# Antibody Fv substitutions against a DUF86 domain-containing protein

The target is a DUF86 domain-containing protein from Pseudomonadota: MSAPRLPDYLEHMAQAASDACTFVDGLDKAAFLSDRRTQQAVVMSLIILGEAATKVMDAHPDFAQAHSAVPWRGMRGMRNRIAHGYFDINLDVVWDTVQIALPELLRQLPVLCRAVQIGSGQDDLPGAASG

The starting Fv, with each chain numbered sequentially: VH: EVQLQESGPSLVKPSQTLSLTCSVTGDSIDNDHISWIRKFPGNKLEYMGYINAWDSRYYHPSLKSRISITRDTSKNQYYLQLNSVTTEDTATYYCASLGIPVWGAGTTVTVSS VL: DIVLTQSPATLSVTPGDSVSLSCRASQSVSNVLHWYQQKSHESPRLLIKYASESVSGIPSRFSGSGSGTDFTLSINSVETEDFGMYFCQQSLYTPYTFGGGTKLEIK

Co-folded model of the target and the binder:
Amino acid sequence: MSAPRLPDYLEHMAQAASDACTFVDGLDKAAFLSDRRTQQAVVMSLIILGEAATKVMDAHPDFAQAHSAVPWRGMRGMRNRIAHGYFDINLDVVWDTVQIALPELLRQLPVLCRAVQIGSGQDDLPGAASG
Amino acid sequence: EVQLQESGPSLVKPSQTLSLTCSVTGDSIDNDHISWIRKFPGNKLEYMGYINAWDSRYYHPSLKSRISITRDTSKNQYYLQLNSVTTEDTATYYCASLGIPVWGAGTTVTVSS
Amino acid sequence: DIVLTQSPATLSVTPGDSVSLSCRASQSVSNVLHWYQQKSHESPRLLIKYASESVSGIPSRFSGSGSGTDFTLSINSVETEDFGMYFCQQSLYTPYTFGGGTKLEIK
């Protein structure tokens, strides 16, 4: 079996976070809370983000630990929370996540992507590392 | 079932730092917001701030220069630190998980010399 | 800051009465207004979210209505366990704010 690919997971995280932010672009909170279609799109993006983060944590734990400023467990936990309580989703929390946490994550992800590019140019894929 | 419990000193002297702990049990609150709310004598409630499930923080503007909200996920604990307290900070302090929702029982702190 | 004004400050009723509690916002908060109950020596408990949405585990005698600036919490046939403080809270704009409360007490 081939090792899972870390760059693909980071790209999925960046795309999902970017999508969620784009979907609310131009909306204030009142407009978001009255827009069921946008709410569902953002929630799906948070699920996708959490799934990709979970794959990084599971398949590349040393990478996640080396970049512990990224809220890996927070992303997985948000996905788990949505999946287990979809009908009881607190949209205030979803809005705050998109407005506060996702812009910070998008600032962090280019650093992680550069770290993977440097490592892949000099080493075997992370799934082969001892550890 | 999730439960929250505040702990810390009941008496703090003016100019000192108030430090409170919110302990979470029941293991279903991995990534909810933990909010700190206080109730003054006279039943006025103030939303102090929260820590996001992603370690992002929000603080009430009037408190921003002296408040810190942090967490330790390995202990399932959340912390409030309020610096340079005055008698105006006398209140009952609550932690709450707004996504569930659930509130702790509250802890009363008196600031007095 | 959005000021939430609750009235009356105190409401004295006999069990079995139906009552309405008012919350008025200083500017529109859309439907992003929530109602909490706090009984003596207890923590607050969410009763109604987003002006009118029911909360799991809350008796159906509690209902909410309104939008914009004017909101009402209704309690049909007050029971003895309902006496205590009631607060409205808005979470549309930071800083999030609470109303001053209405005390529901036995006549």

All structures and effects on binding described here come from computational prediction, and none has been measured.

## CDR-H2 and the VL loops

Step 1 introduces VH S56N/I100V, and predicted binding is essentially unchanged. In CDR-H2, S56 rests against target I100; asparagine keeps that contact, extends to target A101 and hydrogen-bonds to its backbone. In CDR-H3, I100 only grazes target R81, and valine has no stable contact. VH Y50 also stops packing against target D96. The gains and losses may offset each other, and the starting design remains the incumbent.

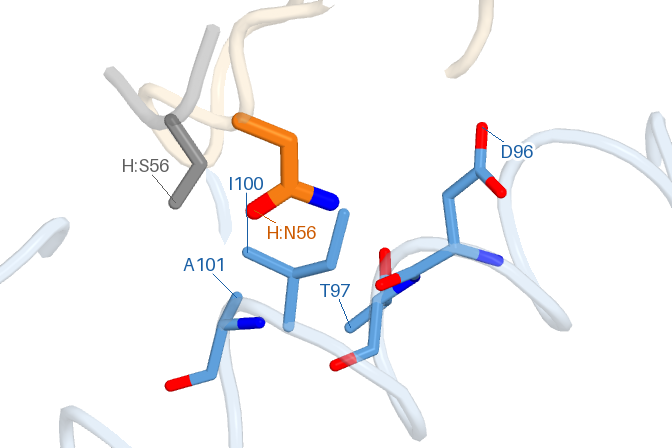
VH S56N near target D96, T97, I100 and A101, with the old side chain gray, the new one orange and target residues blue. Dashes in these pictures mark polar contacts in a single prediction; only those that persist from model to model count as bonds in the text.

In step 2, VH W54L/VL N31Y is predicted to strengthen binding. VH W54 in CDR-H2 lies on a largely hydrophobic patch formed by target L49, P71, M75, M78, T97, A101 and L102. The smaller leucine retains P71, M75, M78 and A101 and adds G74. Nearby, VH N52 gains a hydrogen bond to target T97, and VH S56 reaches target A101.

In CDR-L1, VL N31 has no persistent contact, whereas tyrosine packs against target L33 and hydrogen-bonds to the backbone of L33 and S34. Leucine may let CDR-H2 settle more comfortably while tyrosine extends the interface, but their contributions cannot be separated. Both are carried forward in the new incumbent.

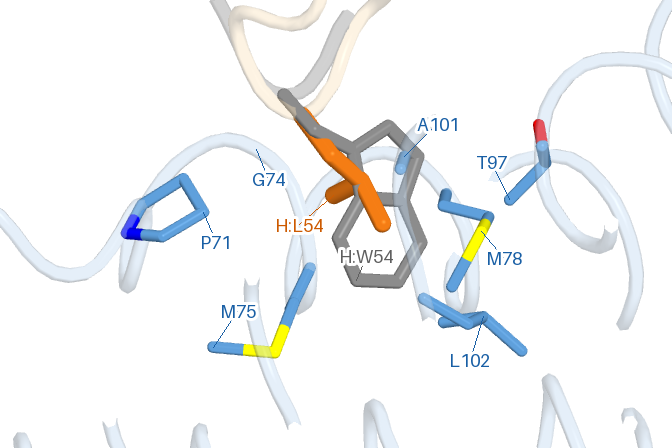
VH W54L among target P71, G74, M75, M78, T97, A101 and L102.

Step 3, VL L92M, leaves predicted binding about the same. This CDR-L3 leucine lies against target K29 and A30, and methionine keeps only A30. Elsewhere, VH S56 gains a hydrogen bond to target E104. The site appears to accept either of these similarly sized nonpolar side chains, and the incumbent keeps leucine.

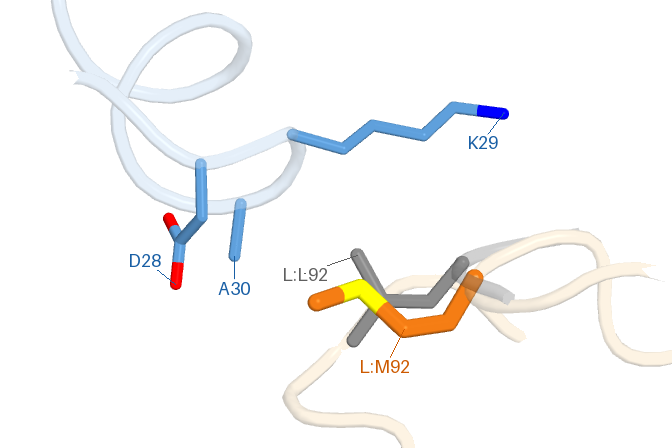
VL L92M beside target D28, K29 and A30.

With VH S56T in step 4, predicted binding is reduced. Serine contacts target I100 and A101, but threonine contacts only I100. Since the larger asparagine was tolerated in step 1, albeit in a different background, the difficulty may be branching next to the backbone more than size. Serine is retained.

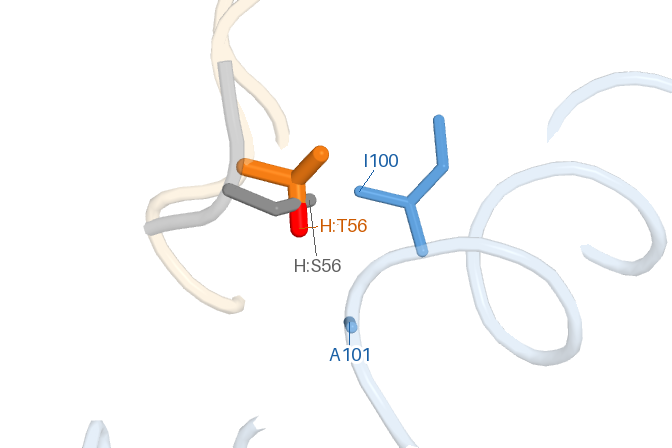
VH S56T beside target I100 and A101.

## The helix around target D96 and the adjoining patch

Step 5 combines VH H33V/Y50N and is predicted to weaken binding greatly. In the incumbent, H33 in CDR-H1 packs against target V93 and D96, and Y50 in CDR-H2 also lies against D96. The variant cannot be placed on the target with confidence, so its contacts are unknown. Replacing both rings with shorter side chains plausibly leaves this helix poorly supported. The pair is discarded.

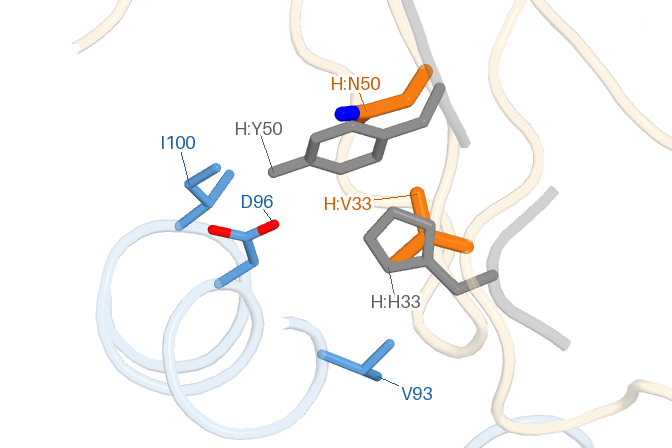
VH H33V/Y50N near target V93, D96 and I100.

VH L54R/VL Y96I, in step 6, is also a much poorer predicted binder, with no reliable bound structure. Arginine would bring a charge to the nonpolar patch around target M75 and M78 that leucine occupies. Isoleucine cannot make the hydrogen bond from VL Y96 in CDR-L3 to target D96. Either could be costly, and neither is kept.

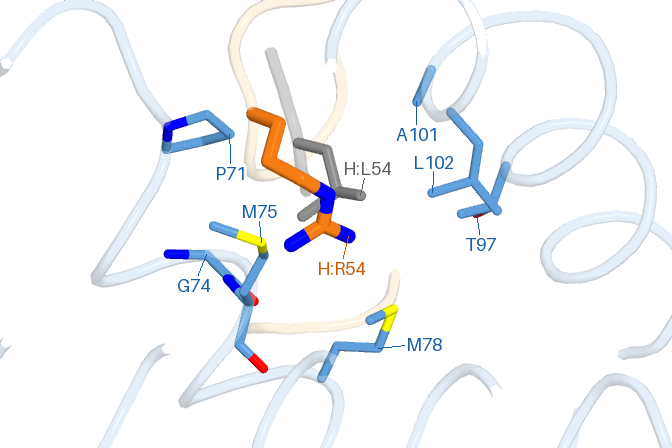
VH L54R, laid onto the incumbent's pose, among target P71, G74, M75, M78 and A101.

In step 7, VH D55P is predicted to diminish binding sharply. The aspartate makes only marginal contact with target P71, yet the proline variant has no dependable pose. Lost contacts hardly account for this. Proline restricts the backbone and removes an amide hydrogen, so it may distort the CDR-H2 turn that presents L54. Aspartate stays.

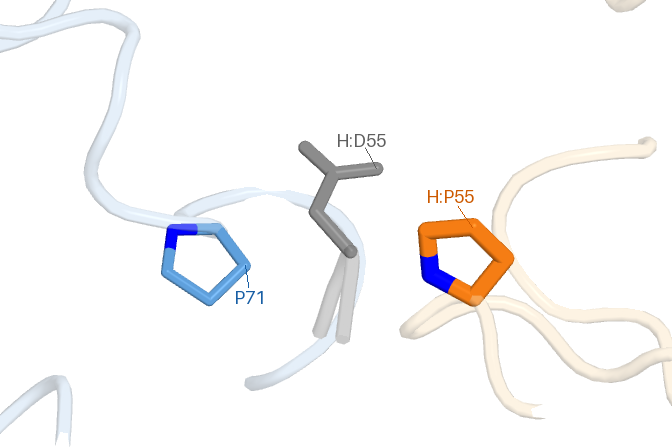
VH D55P next to target P71.

Predicted binding is weaker with VH L54F in step 8. Phenylalanine keeps the leucine's contacts with target P71, G74, M75, M78 and A101, and adds T97. However, the hydrogen bonds from VH N52 to target T97 and from VL Y96 to target D96 disappear, as does VH S56 packing on target A101. The rigid ring may fill the patch at the expense of its neighbors' fit, a reading consistent with the earlier tryptophan. The incumbent keeps leucine.

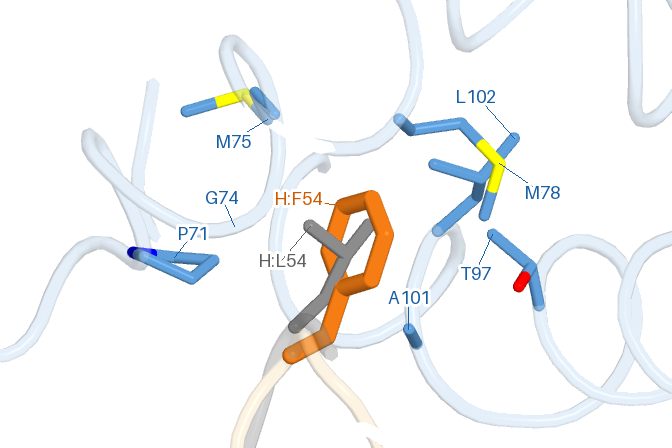
VH L54F among target P71, G74, M75, M78, T97, A101 and L102.

Step 9, VH N52I/VL Y96T, gives a poorer predicted binder. Isoleucine in CDR-H2 gives up the asparagine's hydrogen bond to target T97 and only brushes D96, T97 and A101. Threonine in CDR-L3 loses the tyrosine's hydrogen bond to target D96, probably because it is too short, and VH Y50 no longer packs on that aspartate. Polar contacts thus vanish with little packing in return, although the cost cannot be assigned to either substitution. Both are dropped.

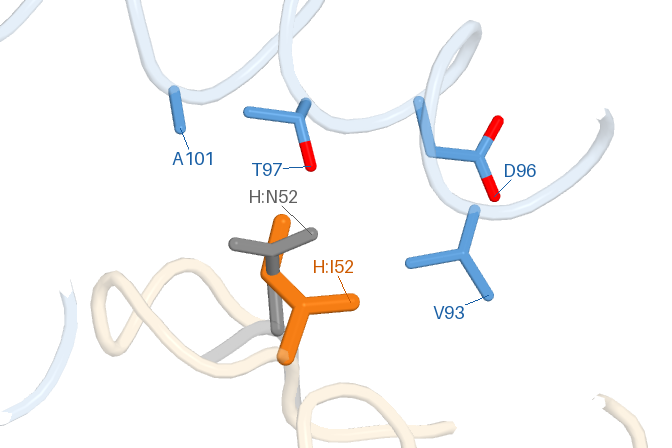
VH N52I near target V93, D96, T97 and A101.

In step 10, VH Y50S alone is predicted to weaken binding. Tyrosine lies against target D96, while serine makes no lasting contact. New packing and a hydrogen bond between VH N31 and target R81 do not compensate. Y50 packing was lost without a net penalty in step 1, so the ring may also matter for supporting nearby binder side chains. Tyrosine is retained.

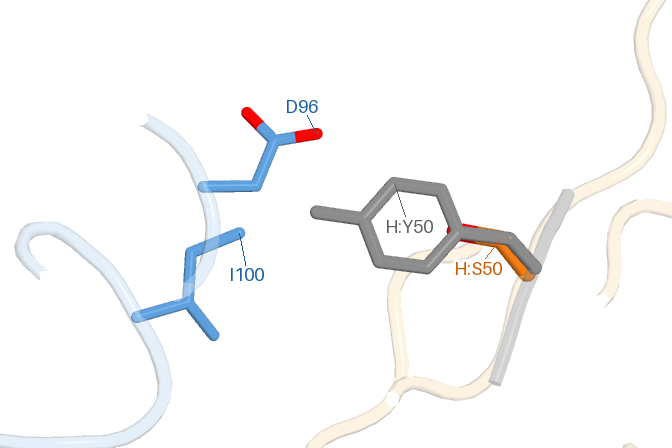
VH Y50S near target D96 and I100.

## CDR-H1 and other positions around the interface

Step 11 introduces VH N31D/N52D, and predicted binding is greatly reduced. N31 in CDR-H1 hydrogen-bonds to the backbone of target R73 and, through its own backbone, to R81. Aspartate exchanges these for packing on target G77 and a salt bridge with R81. At VH position 52, aspartate loses the hydrogen bond to target T97 and scarcely reaches A101. A negative charge near target D96 may be unfavorable, though the pair does not isolate that effect. The incumbent stands.

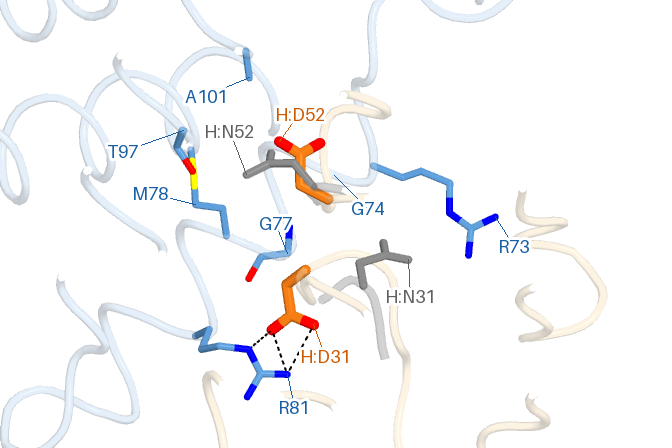
VH N31D/N52D near target R73, G77, R81, T97 and A101.

For VH S56R/VL S30F in step 12, predicted binding is far weaker, and the bound arrangement is uncertain. VH S56 sits against target I100 and A101, while VL S30 in CDR-L1 just skims target A30. Both replacements are much bulkier and might obstruct the approach to the target, but there are no reliable contacts to confirm this. Both serines remain.

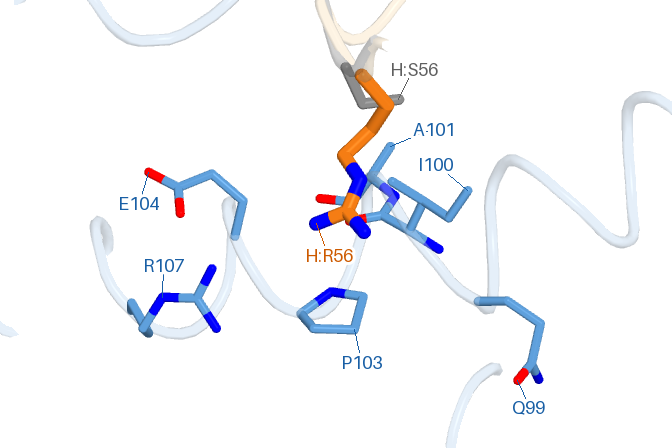
VH S56R, laid onto the incumbent's pose, near target I100, A101, E104 and R107.

Step 13, VH H33A/I100L, is predicted to diminish binding substantially. Alanine loses the histidine's packing on target V93 and D96. Leucine in CDR-H3 makes only a glancing contact with target R81, where isoleucine had no stable one. VH N31 gains packing on R81, but the hydrogen bonds from VH N52 to target T97 and from the VH L98 backbone to target N90 are lost. Together with step 5, this suggests that H33 matters, although it is never changed alone. The pair is rejected.

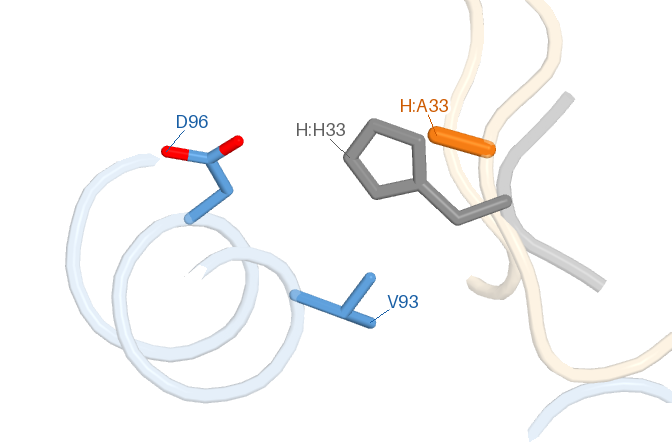
VH H33A beside target V93 and D96.

In step 14, VH D30W is a poorer predicted binder. The CDR-H1 aspartate has only fleeting contact with target R81, whereas tryptophan packs on target G77. VH N31 and L54 gain packing on target R81 and T97, respectively, but VH N52 loses its hydrogen bond to T97. The ring may shift the fit, and it removes a negative charge from an arginine-rich surface. Aspartate is kept.

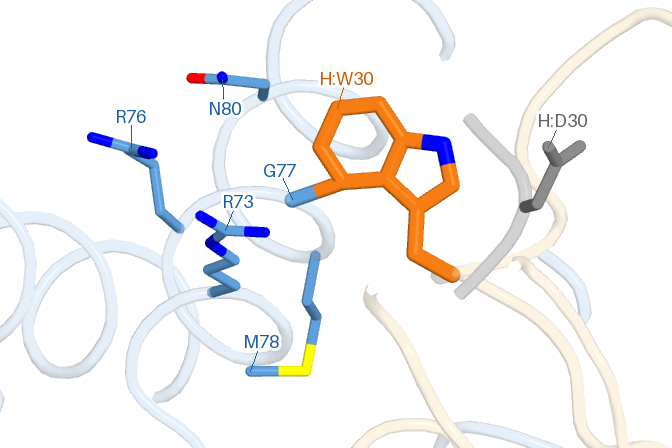
VH D30W near target R73, R76, G77, M78 and N80, with the incumbent laid onto the new pose.

## The VL contacts from target K29 to S34 and at D92

VL S91K, in step 15, is predicted to weaken binding. This CDR-L3 position keeps its backbone hydrogen bond to target K29, and the serine's hydrogen bond to target D92 becomes a salt bridge. VH L98 gains packing on target V93, but VL Y50 in CDR-L2 loses its hydrogen bond to the D92 side chain. The long lysine may disrupt an existing polar network, with nearby target K29 adding repulsion. Serine stays.

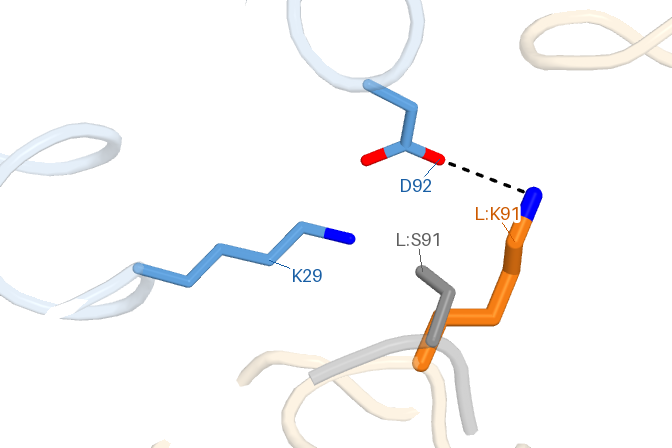
VL S91K near target K29 and D92.

Step 16 makes VL Y31N/L92W, and predicted binding is much weaker. Returning to asparagine removes the tyrosine's packing on target L33 and its hydrogen bonds to the backbone of L33 and S34. Tryptophan keeps target A30 but trades K29 for L33. VL V32 loses L33, and the hydrogen bonds from VL Y50 to the target D92 side chain and from VH L98 to target N90 disappear, while VL Y96 gains packing on D92. The result fits a useful role for Y31, but crowding by tryptophan could also explain it. Neither substitution is adopted.

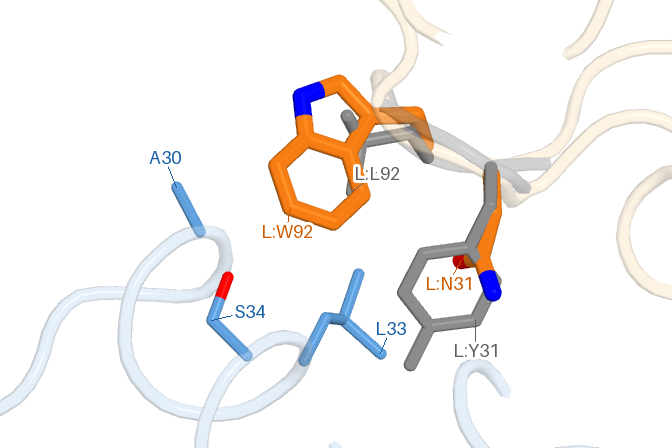
VL Y31N/L92W near target A30, L33 and S34, with the incumbent laid onto the new pose.

## CDR-H2 opposite target T97

In step 17, VH N52M is predicted to boost binding. Methionine replaces the asparagine's hydrogen bond to target T97 with packing along D96, T97 and I100. VH Y50 stops packing on target D96 and VH S56 on target I100, so methionine appears to take over that surface. Its flexible, unbranched side chain may follow the helix in a way that the shorter isoleucine and aspartate, both tested in pairs, do not. This variant becomes the incumbent.

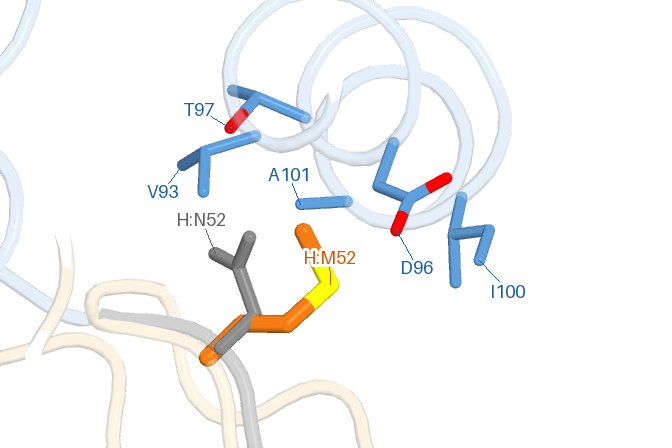
VH N52M near target V93, D96, T97, I100 and A101.

## What the predictions favor

The best design carries VH N52M/W54L and VL N31Y. It is a far better predicted binder than the starting Fv, and its interface is modelled with confidence.

Its sequence is: VH: EVQLQESGPSLVKPSQTLSLTCSVTGDSIDNDHISWIRKFPGNKLEYMGYIMALDSRYYHPSLKSRISITRDTSKNQYYLQLNSVTTEDTATYYCASLGIPVWGAGTTVTVSS VL: DIVLTQSPATLSVTPGDSVSLSCRASQSVSYVLHWYQQKSHESPRLLIKYASESVSGIPSRFSGSGSGTDFTLSINSVETEDFGMYFCQQSLYTPYTFGGGTKLEIK

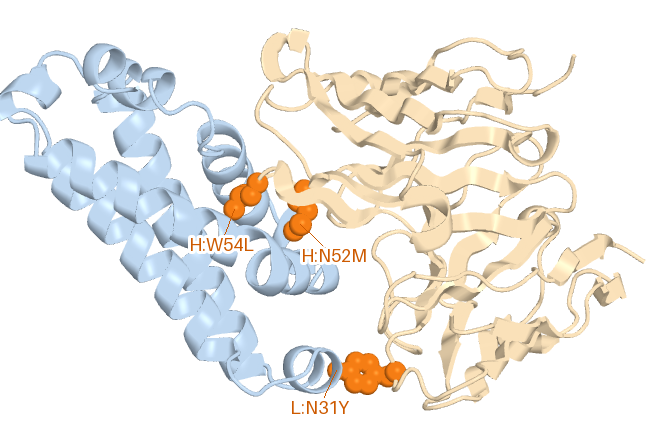
The final complex, with the target pale blue, the binder pale orange and side chains that differ from the start shown as orange spheres.

The predictions favor nonpolar side chains of moderate size in CDR-H2: leucine at VH 54 for the patch around target P71, M75 and M78, and methionine at VH 52 along target D96, T97 and I100. Beside them, serine at VH 56 rests on target A101.

The acidic target residues are best served by neutral hydrogen-bond donors. In the final model, VH Y50 and VL Y96 bond to D96, while VL Y50 and S91 bond to D92, and the VH H33 ring covers neighboring target V93. At one edge, VL Y31 supplies packing and hydrogen bonds at target L33 and S34, with leucine or methionine at VL 92 against target A30. At the other, the aspartates VH D30 and D32 form salt bridges with target R76 and R81.

The predictions disfavor shortening VH Y50, proline at VH 55, threonine at VH 56, aromatic bulk at VH 30 or 54, and lysine at VL 91. Paired substitutions also caution against shrinking VH H33 or VL Y96 and against adding charge at VH 52, 54 or 56. An added contact or salt bridge is not enough on this target, because the predicted gain depends on how well the neighboring residues still fit.